# Mutations in a nanobody designed against a transcriptional regulator

Target, a transcriptional regulator (possibly a single domain of it): MGITKLLEVPMFEKVTKHFKVAALRRRIRKLRIDEAAQIAVVNAQVDVINKAKSAPWYFVEDMIEGNRRLAVIQAALKANLQELDRLTKRQ

Starting nanobody (numbered sequentially along the chain, not by an antibody scheme): QVQLVESGGGSVQAGGSLRLSCAASGSISDYLLMGWYRQAPGKQRELVAAILIVGDTKYADFVKGRFTISRDNAKNTVYLQMNSLKPEDTAVYYCKAEPLRVPRDSGEYYYWGQGTQVTVSS

In silico complex, binder last:
């Protein structure tokens, strides 16, 4: 019989949930910072291409990569927000 | 939701011509790039031709001036005019689009058509 038995299963689950929620909120905060930075990059590139008459292919590849990077960040945000909502769902 | 619908495939004899069409949902000016890829059985998908939002074009080396990519903004359509067709051009041809901006709720980042078969007989 360890200390774990003195913390009833429901109490242990509440403590574990608290740590999971805190970790998710920290991760979401970092992801939102990363998202904002990447949106600024994409917006700058779009502004350039909209004013251009021609574009070198390396610039086009950079724009495609920038969009892919942003999509990855946004997918991670969606997943972490869904998990946070699941752990903190309203009654 | 992006929908790309290819048409214009079929069977022709070597030396013949086909014109592929790709109709896009929404305005094609929302795309940085639209292009054509092909895949023969047992091979990887490869670029054939691409056209940028600014109008610049790119062709694979094997095209050698035989194919021309173009766009019609009014019809939201990209075309591939294929001339002097060879048996080695036999493949499924796919339309692809790269968005100017990834949509905010972009869980599905797939901008491929379903493909159209091109068969060139000797």
């Amino acid at each position: 019989m360890g200390i774990t038995k003195l913390l009833e299963v429901p109490m242990f689950e509440k403590v574990t949930k608290h740590f999971k929620v805190a970790a998710l909120r920290r991760r979401i905060r970092k992801l939102r910072i990363d998202e904002a930075a990447q949106i600024a990059v994409v917006n700058a590139q779009v502004d350039v291409i909209n004013k251009a008459k021609s574009a070198p292919w390396y610039f086009v590849e950079d724009m495609i990569e920038g969009n892919r990077r942003l999509a990855v960040i946004q997918a991670a945000l969606k997943a972490n927000l869904q998990e946070l909502d699941r752990l903190t769902k309203r009654q | 939701q992006v929908q790309l619908v290819e048409s214009g495939g079929g069977s022709v004899q070597a030396g013949g011509s086909l014109r592929l069409s790709c109709a896009a949902s929404g305005s094609i000016s929302d795309y940085l790039l639209m292009g054509w890829y092909r895949q023969a059985p047992g091979k990887q998908r490869e670029l054939v031709a691409a056209i940028l939002i600014v109008g610049d074009t790119k062709y694979a080396d094997f095209v050698k001036g035989r194919f021309t990519i173009s766009r019609d903004n009014a019809k939201n359509t990209v075309y591939l005019q294929m001339n002097s067709l060879k048996p080695e051009d036999t493949a499924v041809y796919y339309c692809k689009a790269e968005p100017l901006r990834v949509p905010r709720d972009s869980g599905e980042y797939y901008y491929w058509g379903q493909g159209t078969q091109v068969t060139v007989s000797s």

All structures and outcomes below were computed by structure prediction, and none was measured in an assay.

## 1. L32F and Y109W

Binder L32, in CDR1, rested against target V60 and M63, while Y109, in CDR3, lay against target R68. Following L32F and Y109W, the target was predicted to be bound far more weakly than by the parent (the best design so far, here the starting one). The candidate could not be placed reliably on the target. Both side chains had grown, so crowding was plausible, but neither mutation could be singled out.

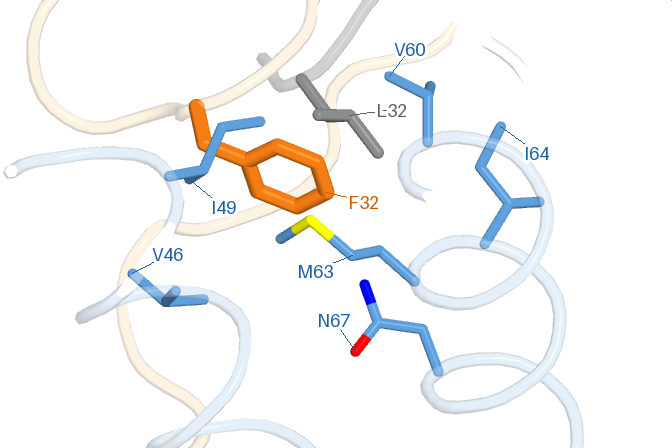
L32F near target V60, M63 and I64, with the old side chain in gray, the new one in orange and target residues in blue. Each close-up shows one of several predicted models, with close polar atoms joined by dashes; the description keeps to bonds found in a majority of the models.

## 2. L33D

Binder L33, in CDR1, made a nonpolar contact with target W57. Against the target, the L33D form performed far worse than the parent in the prediction, and no dependable binding geometry emerged. Placing a carboxylate beside the tryptophan probably carried a desolvation cost that nothing nearby repaid.

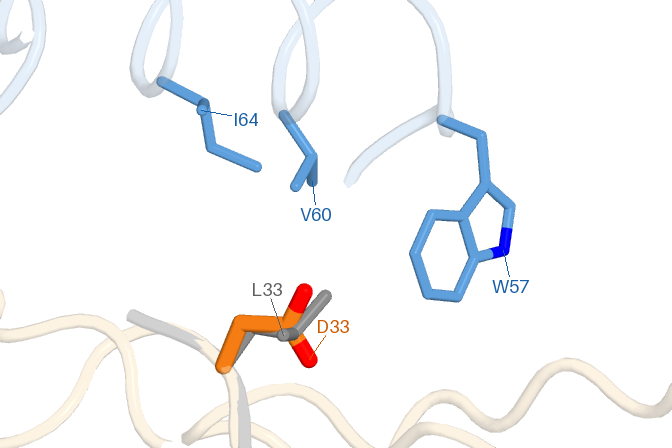
L33D laid onto the earlier design's pose, with target W57, V60 and I64.

## 3. L33Y

The same leucine beside target W57 was replaced with tyrosine. The L33Y mutant was classified computationally as strongly affinity-reducing, and its position on the target was uncertain. Although aromatic rings often pair well with tryptophan, this site may have had too little room for one.

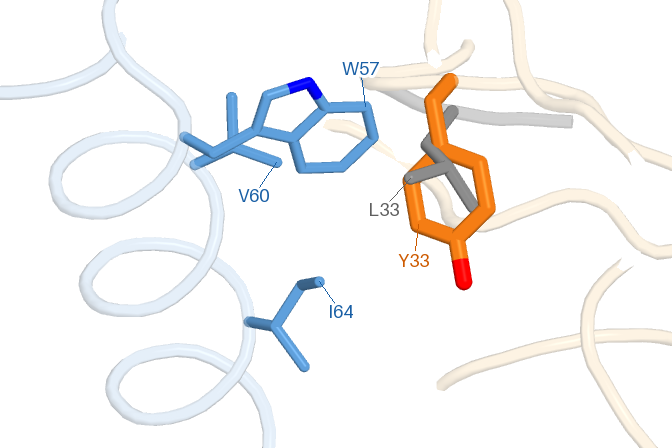
L33Y with target W57, V60 and I64.

## 4. I53S

Binder I53, in CDR2, only grazed target I49. I53S was predicted to be unfavorable for binding. The serine kept a marginal contact with I49, but binder D56 lost its hydrogen bond to target S54. That distant change suggested that the isoleucine helped to hold CDR2 in shape.

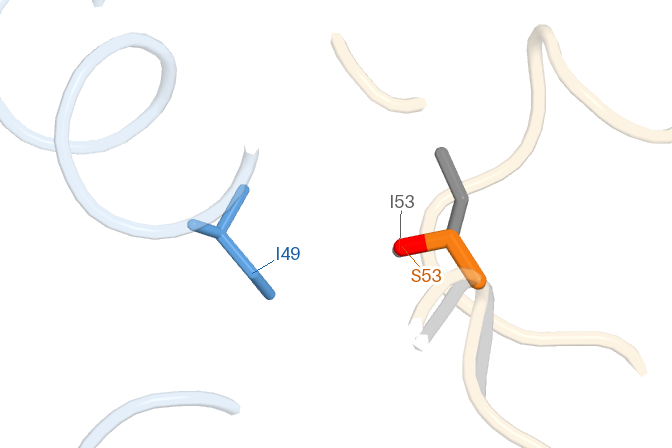
I53S with target I49.

## 5. L52F and V54N

In CDR2, binder L52 lay against target W57 and V60, and V54 nestled among target I49, A52 and S54. The L52F/V54N candidate was flagged by the prediction as probably much looser than the parent. No credible complex was obtained. Added bulk at position 52, an amide against a largely nonpolar patch at position 54, or both could have been responsible.

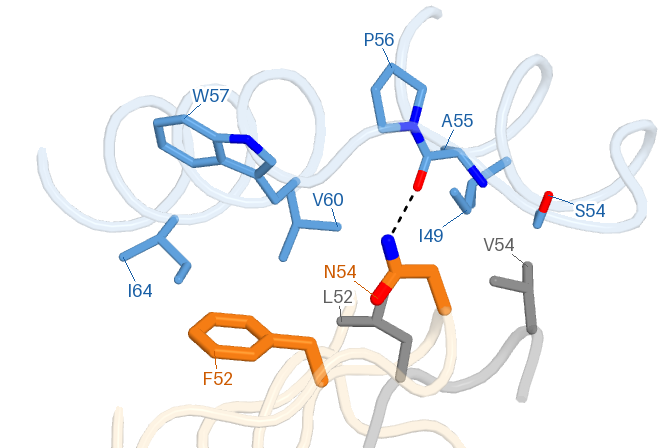
L52F and V54N with target I49, S54, A55, W57 and V60.

## 6. L32M and K96W

Binder L32 contacted target V60 and M63, whereas K96, at the base of CDR3, had no consistent partner on the target. The computed effect of L32M with K96W was to reduce binding sharply, and the binding mode was left unresolved. Methionine is more flexible than leucine, and tryptophan might have disturbed the footing of CDR3, but the two effects could not be separated.

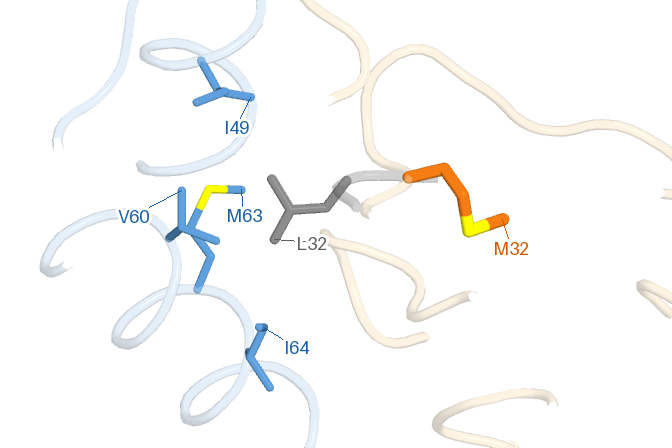
L32M laid onto the earlier design's pose, with target I49, V60, M63 and I64.

## 7. L100Q

Binder L100, in CDR3, pressed its side chain against target V46 and hydrogen-bonded through its backbone to target N67. Following L100Q, the target was expected to be bound far less well than by the parent. The candidate found no well-defined position. Glutamine has the same backbone groups as leucine, so the likelier cause was the loss of a hydrophobic side chain next to V46.

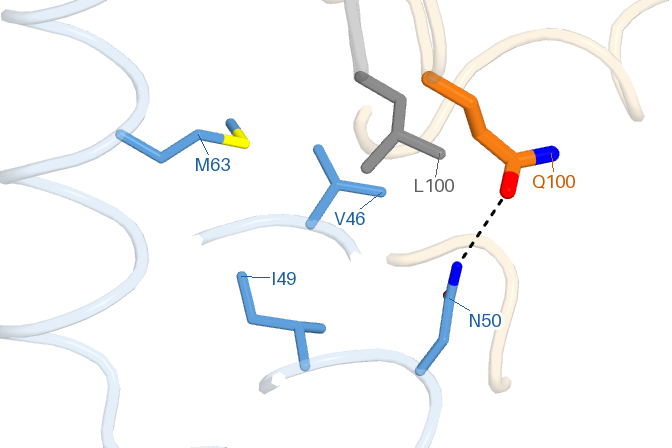
L100Q with target V46, I49, N50 and M63.

## 8. T57L

Binder T57, in CDR2, made only glancing contact with target W57. The T57L form performed on a par with the parent in the model and was not retained. The leucine itself did not engage the target consistently, which probably explained the tolerance. Elsewhere, binder L47 reached target W57, I53 settled against target I49 and E98 hydrogen-bonded to target N67, all without net benefit.

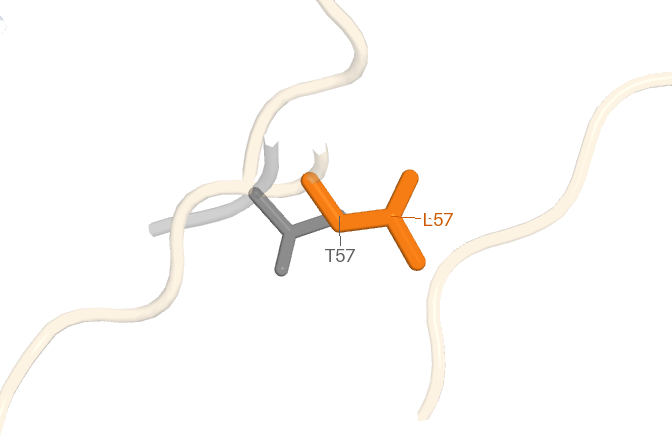
T57L, with no target residue close enough to be drawn.

## 9. V54L

Binder V54 sat between target I49, on a helix, and target A52 and S54, in the adjoining loop. V54L was classified as affinity-enhancing in the prediction, and this candidate became the parent.

The leucine lay along target A52, S54 and A55, while binder I53 took over the contact with target I49. Binder L32 shifted from target V60 to I64, and D56 lost both its packing and its hydrogen bond with target S54. The longer hydrophobic side chain probably covered the target loop well enough to outweigh these losses.

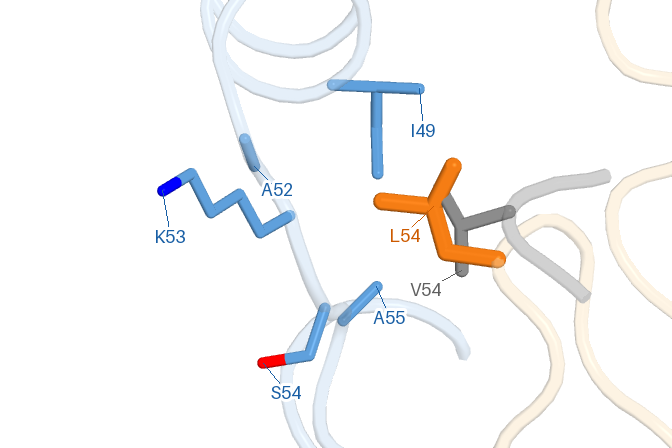
V54L with target I49, A52, K53, S54 and A55.

## 10. A50L

Binder A50, in CDR2, touched target W57. The modelled effect of A50L on binding was unfavorable. The leucine also contacted W57, but binder L33 no longer did. Gains elsewhere (binder L32 with target V60, L54 with target I49, and a backbone hydrogen bond from V102 to target N67) did not compensate. The larger residue may have crowded the space around the tryptophan.

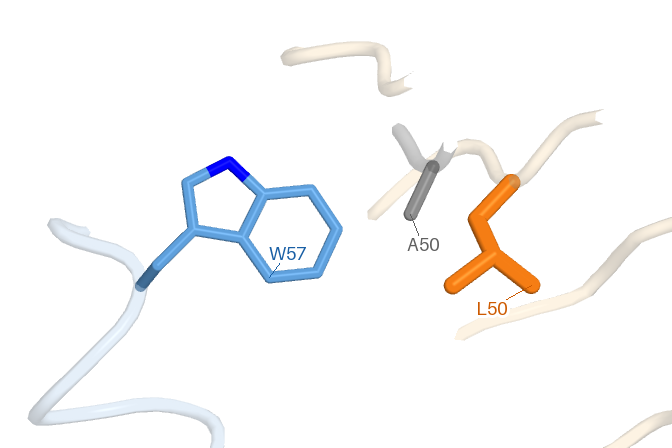
A50L with target W57.

## 11. L100A

Binder L100, which met target V46 with its side chain and N67 with its backbone, was shortened to alanine. L100A was flagged as likely to bind far more loosely than the parent, and the model offered no trustworthy placement. Together with L100Q, this suggested that position 100 needed both hydrophobicity and enough length to reach V46.

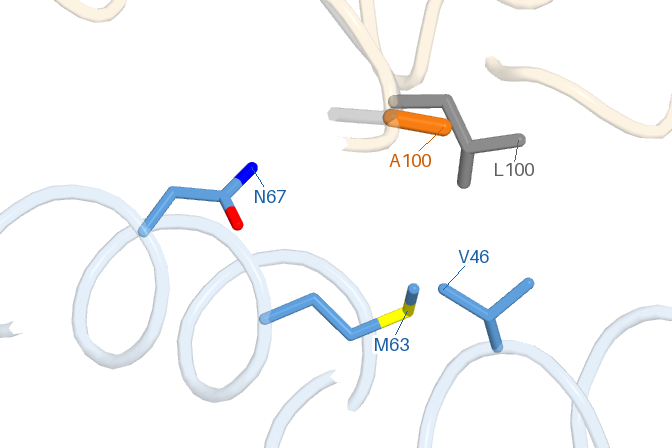
L100A with target V46, M63 and N67.

## 12. L33T and D105E

In the current parent, binder L33 contacted target W57 and I64, and D105, in CDR3, brushed target K78. Together, L33T and D105E boosted predicted binding, and both were carried forward.

T33 only skimmed target V60 and I64, E105 had no persistent target contact, and binder Y109 gained contact with target I64. A small, uncharged residue at position 33 might have let the surfaces fit more closely, consistent with the results for aspartate and tyrosine. This candidate alone could not divide the credit between the mutations.

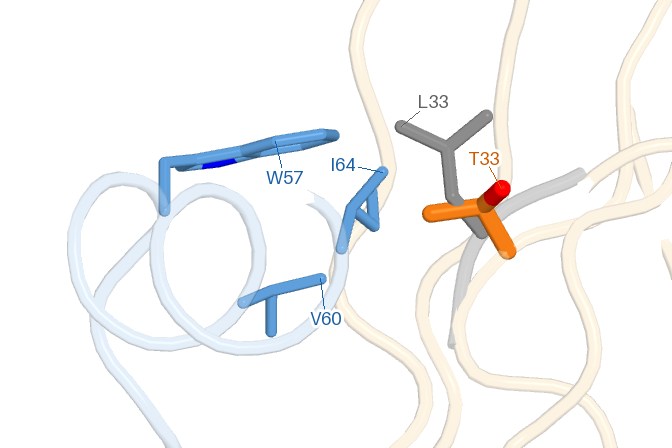
L33T with target W57, V60 and I64.

## 13. I53P

Binder I53 now rested against target I49. Following I53P, the target was predicted to be bound much more weakly than by the parent, with no reliable arrangement of the two chains. Proline restricts the backbone and lacks an amide hydrogen, so it may have distorted CDR2. Like serine, it also removed much of the isoleucine's hydrophobic reach.

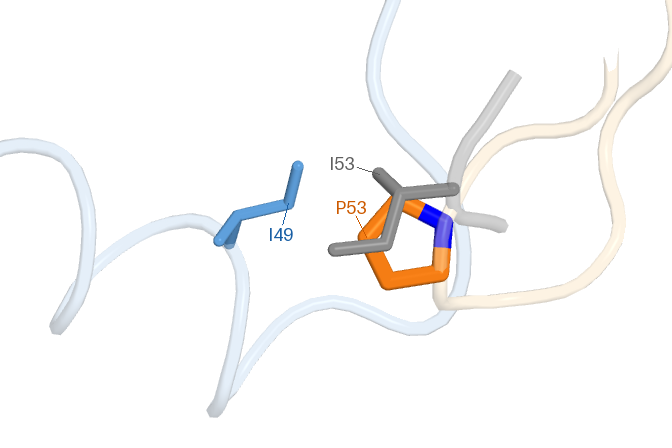
I53P with target I49.

## 14. L52N

Binder L52 bridged target W57 and V60. Against the target, the L52N form performed better than the parent in the prediction and replaced it.

The asparagine kept both contacts and showed no new hydrogen bond to the target. Binder L32 regained target V60, T33 reached target W57 and L54 reached target I49. Meanwhile, binder L32 and Y109 left target I64, and I53 left target I49. The compact, flat amide may have allowed its neighbors to settle more favorably, although the contacts did not fully explain the gain.

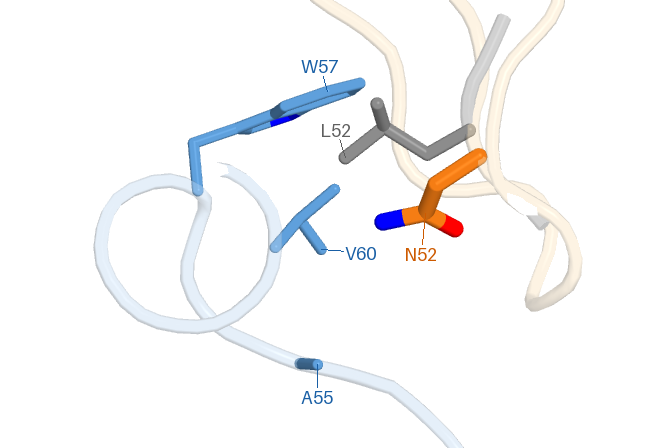
L52N with target A55, W57 and V60.

## 15. N52Y

Binder N52, lying against target W57 and V60, was enlarged to tyrosine. The mutant was computed to be affinity-reducing. Y52 kept those contacts and also touched and hydrogen-bonded to target E61. However, binder T33 lost target W57, L54 lost target K53 and D56 lost target S54, while binder L32 and Y109 returned to target I64 and I53 to target I49. The ring probably displaced CDR2 from the target loop, at a cost the new hydrogen bond could not cover.

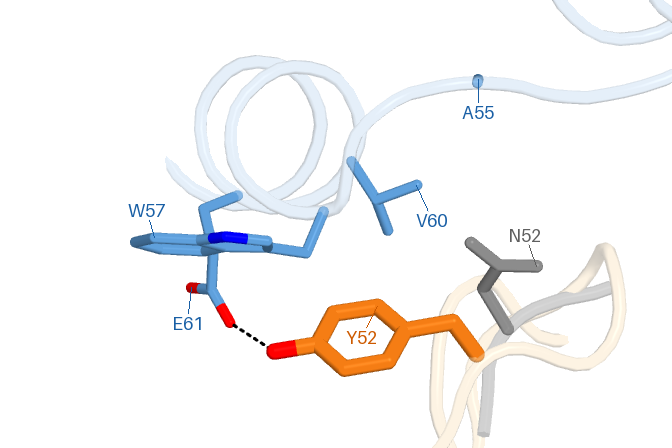
N52Y with target A55, W57, V60 and E61.

## 16. R104P

Binder R104, in CDR3, had no lasting contact with the target. R104P had essentially no effect on predicted binding, and the parent was kept. The proline likewise stayed clear of the target, suggesting that this part of the loop needed neither the positive charge nor much backbone freedom.

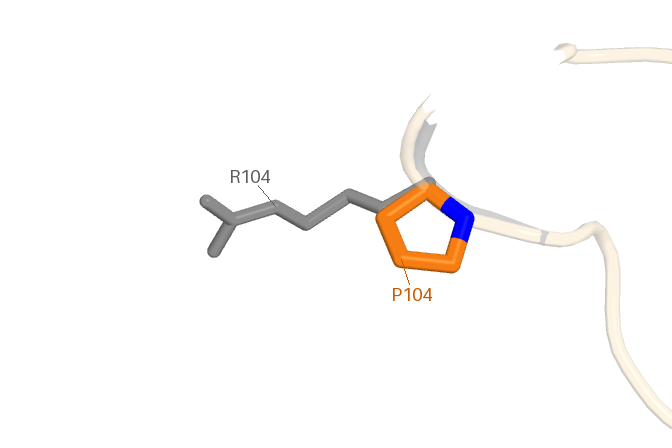
R104P, with no target residue near enough to be drawn.

## 17. L32T and D56S

Binder L32 contacted target V60 and M63, while D56, in CDR2, lay against target S54 and hydrogen-bonded to the backbone of target A55. L32T with D56S was flagged computationally as probably far looser than the parent.

T32 still touched V60 and M63, though with a smaller nonpolar surface. S56 contacted target W57 in place of the aspartate's partners, and binder L54 lost target K53. A weakened hold on the target loop was a plausible cause, but neither mutation was tested alone.

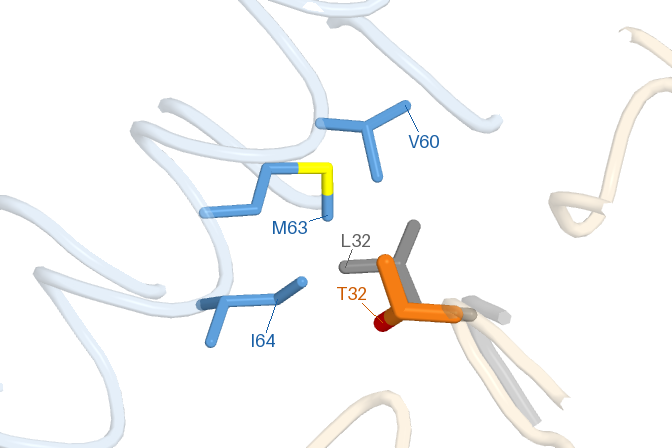
L32T with target V60, M63 and I64.

## 18. T33L and Y109P

Binder T33 touched target W57, and Y109 spread across target N67, R68 and A71. The combination of T33L and Y109P reduced modelled binding.

L33 kept the W57 contact, and P109 retained R68 and A71 but not N67. Binder Y110 gained target R68 and I53 gained target I49, whereas L54 lost target K53 and binder T57 lost its backbone hydrogen bond to target W57. Either the extra bulk at position 33 or the missing ring at position 109 could have contributed.

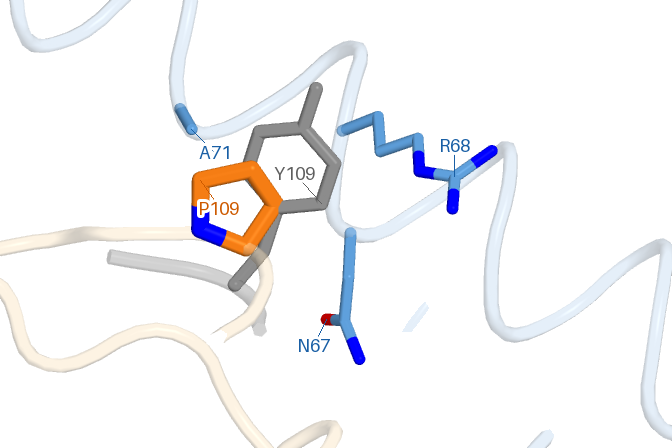
Y109P with target N67, R68 and A71.

## 19. T33L

Binder T33, beside target W57, was returned to leucine with no other change. Following T33L, the target was expected to be bound far less well than by the parent.

L33 still contacted W57, but CDR2 shifted: binder L54 lost target K53, D56 moved from target S54 to W57, and binder T57 lost its backbone hydrogen bond to that tryptophan. Binder L32 gained target I64 and I53 gained target I49. This reversion isolated the value of threonine in this background and suggested that the larger leucine pushed CDR2 out of position. The milder loss when Y109P was also present remained unexplained.

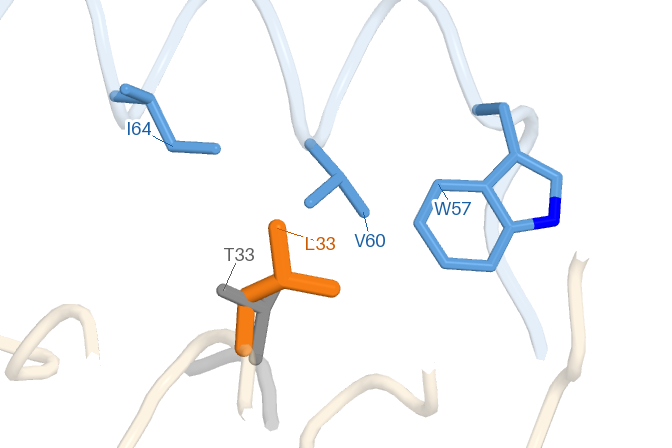
T33L with target W57, V60 and I64.

## Final design

The best design was candidate 14, which carried L33T, L52N, V54L and D105E. It was predicted to bind far better than the starting nanobody, and its modelled interface was of moderate confidence.

Final sequence: QVQLVESGGGSVQAGGSLRLSCAASGSISDYLTMGWYRQAPGKQRELVAAINILGDTKYADFVKGRFTISRDNAKNTVYLQMNSLKPEDTAVYYCKAEPLRVPRESGEYYYWGQGTQVTVSS

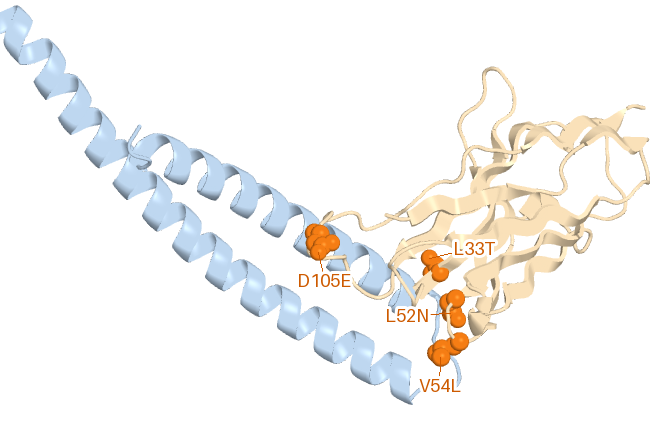
The whole final complex, with the target in pale blue, the binder in pale orange and side chains that differ from the start as orange spheres.

## What the predictions favored

Around target W57 and V60, the predictions favored compact, uncharged binder residues: threonine at position 33, alanine at 50 and asparagine at 52. Binder K58 also lay against W57 and formed a salt bridge with target E61. Binder L32 covered target V60 and M63, although it was never mutated alone.

The target surface from I49 to A55 suited hydrophobic residues, with leucine preferred to valine at binder position 54 and isoleucine preferred at 53. Binder D56 supplied a hydrogen bond to the backbone of target A55.

In CDR3, the predictions favored leucine at position 100, against target V46. The backbone of binder P99 and L100 hydrogen-bonded to target N67, R101 hydrogen-bonded to target N43, and V102 and Y109 covered the helix from target N67 to A71. The side chains at binder positions 57 and 104 tolerated the substitutions tried.

The predictions disfavored added bulk at binder positions 33, 50 and 52, aspartate at 33, serine or proline at 53, and a short or polar side chain at 100. Near target W57, a close fit appeared to matter more than additional contacts.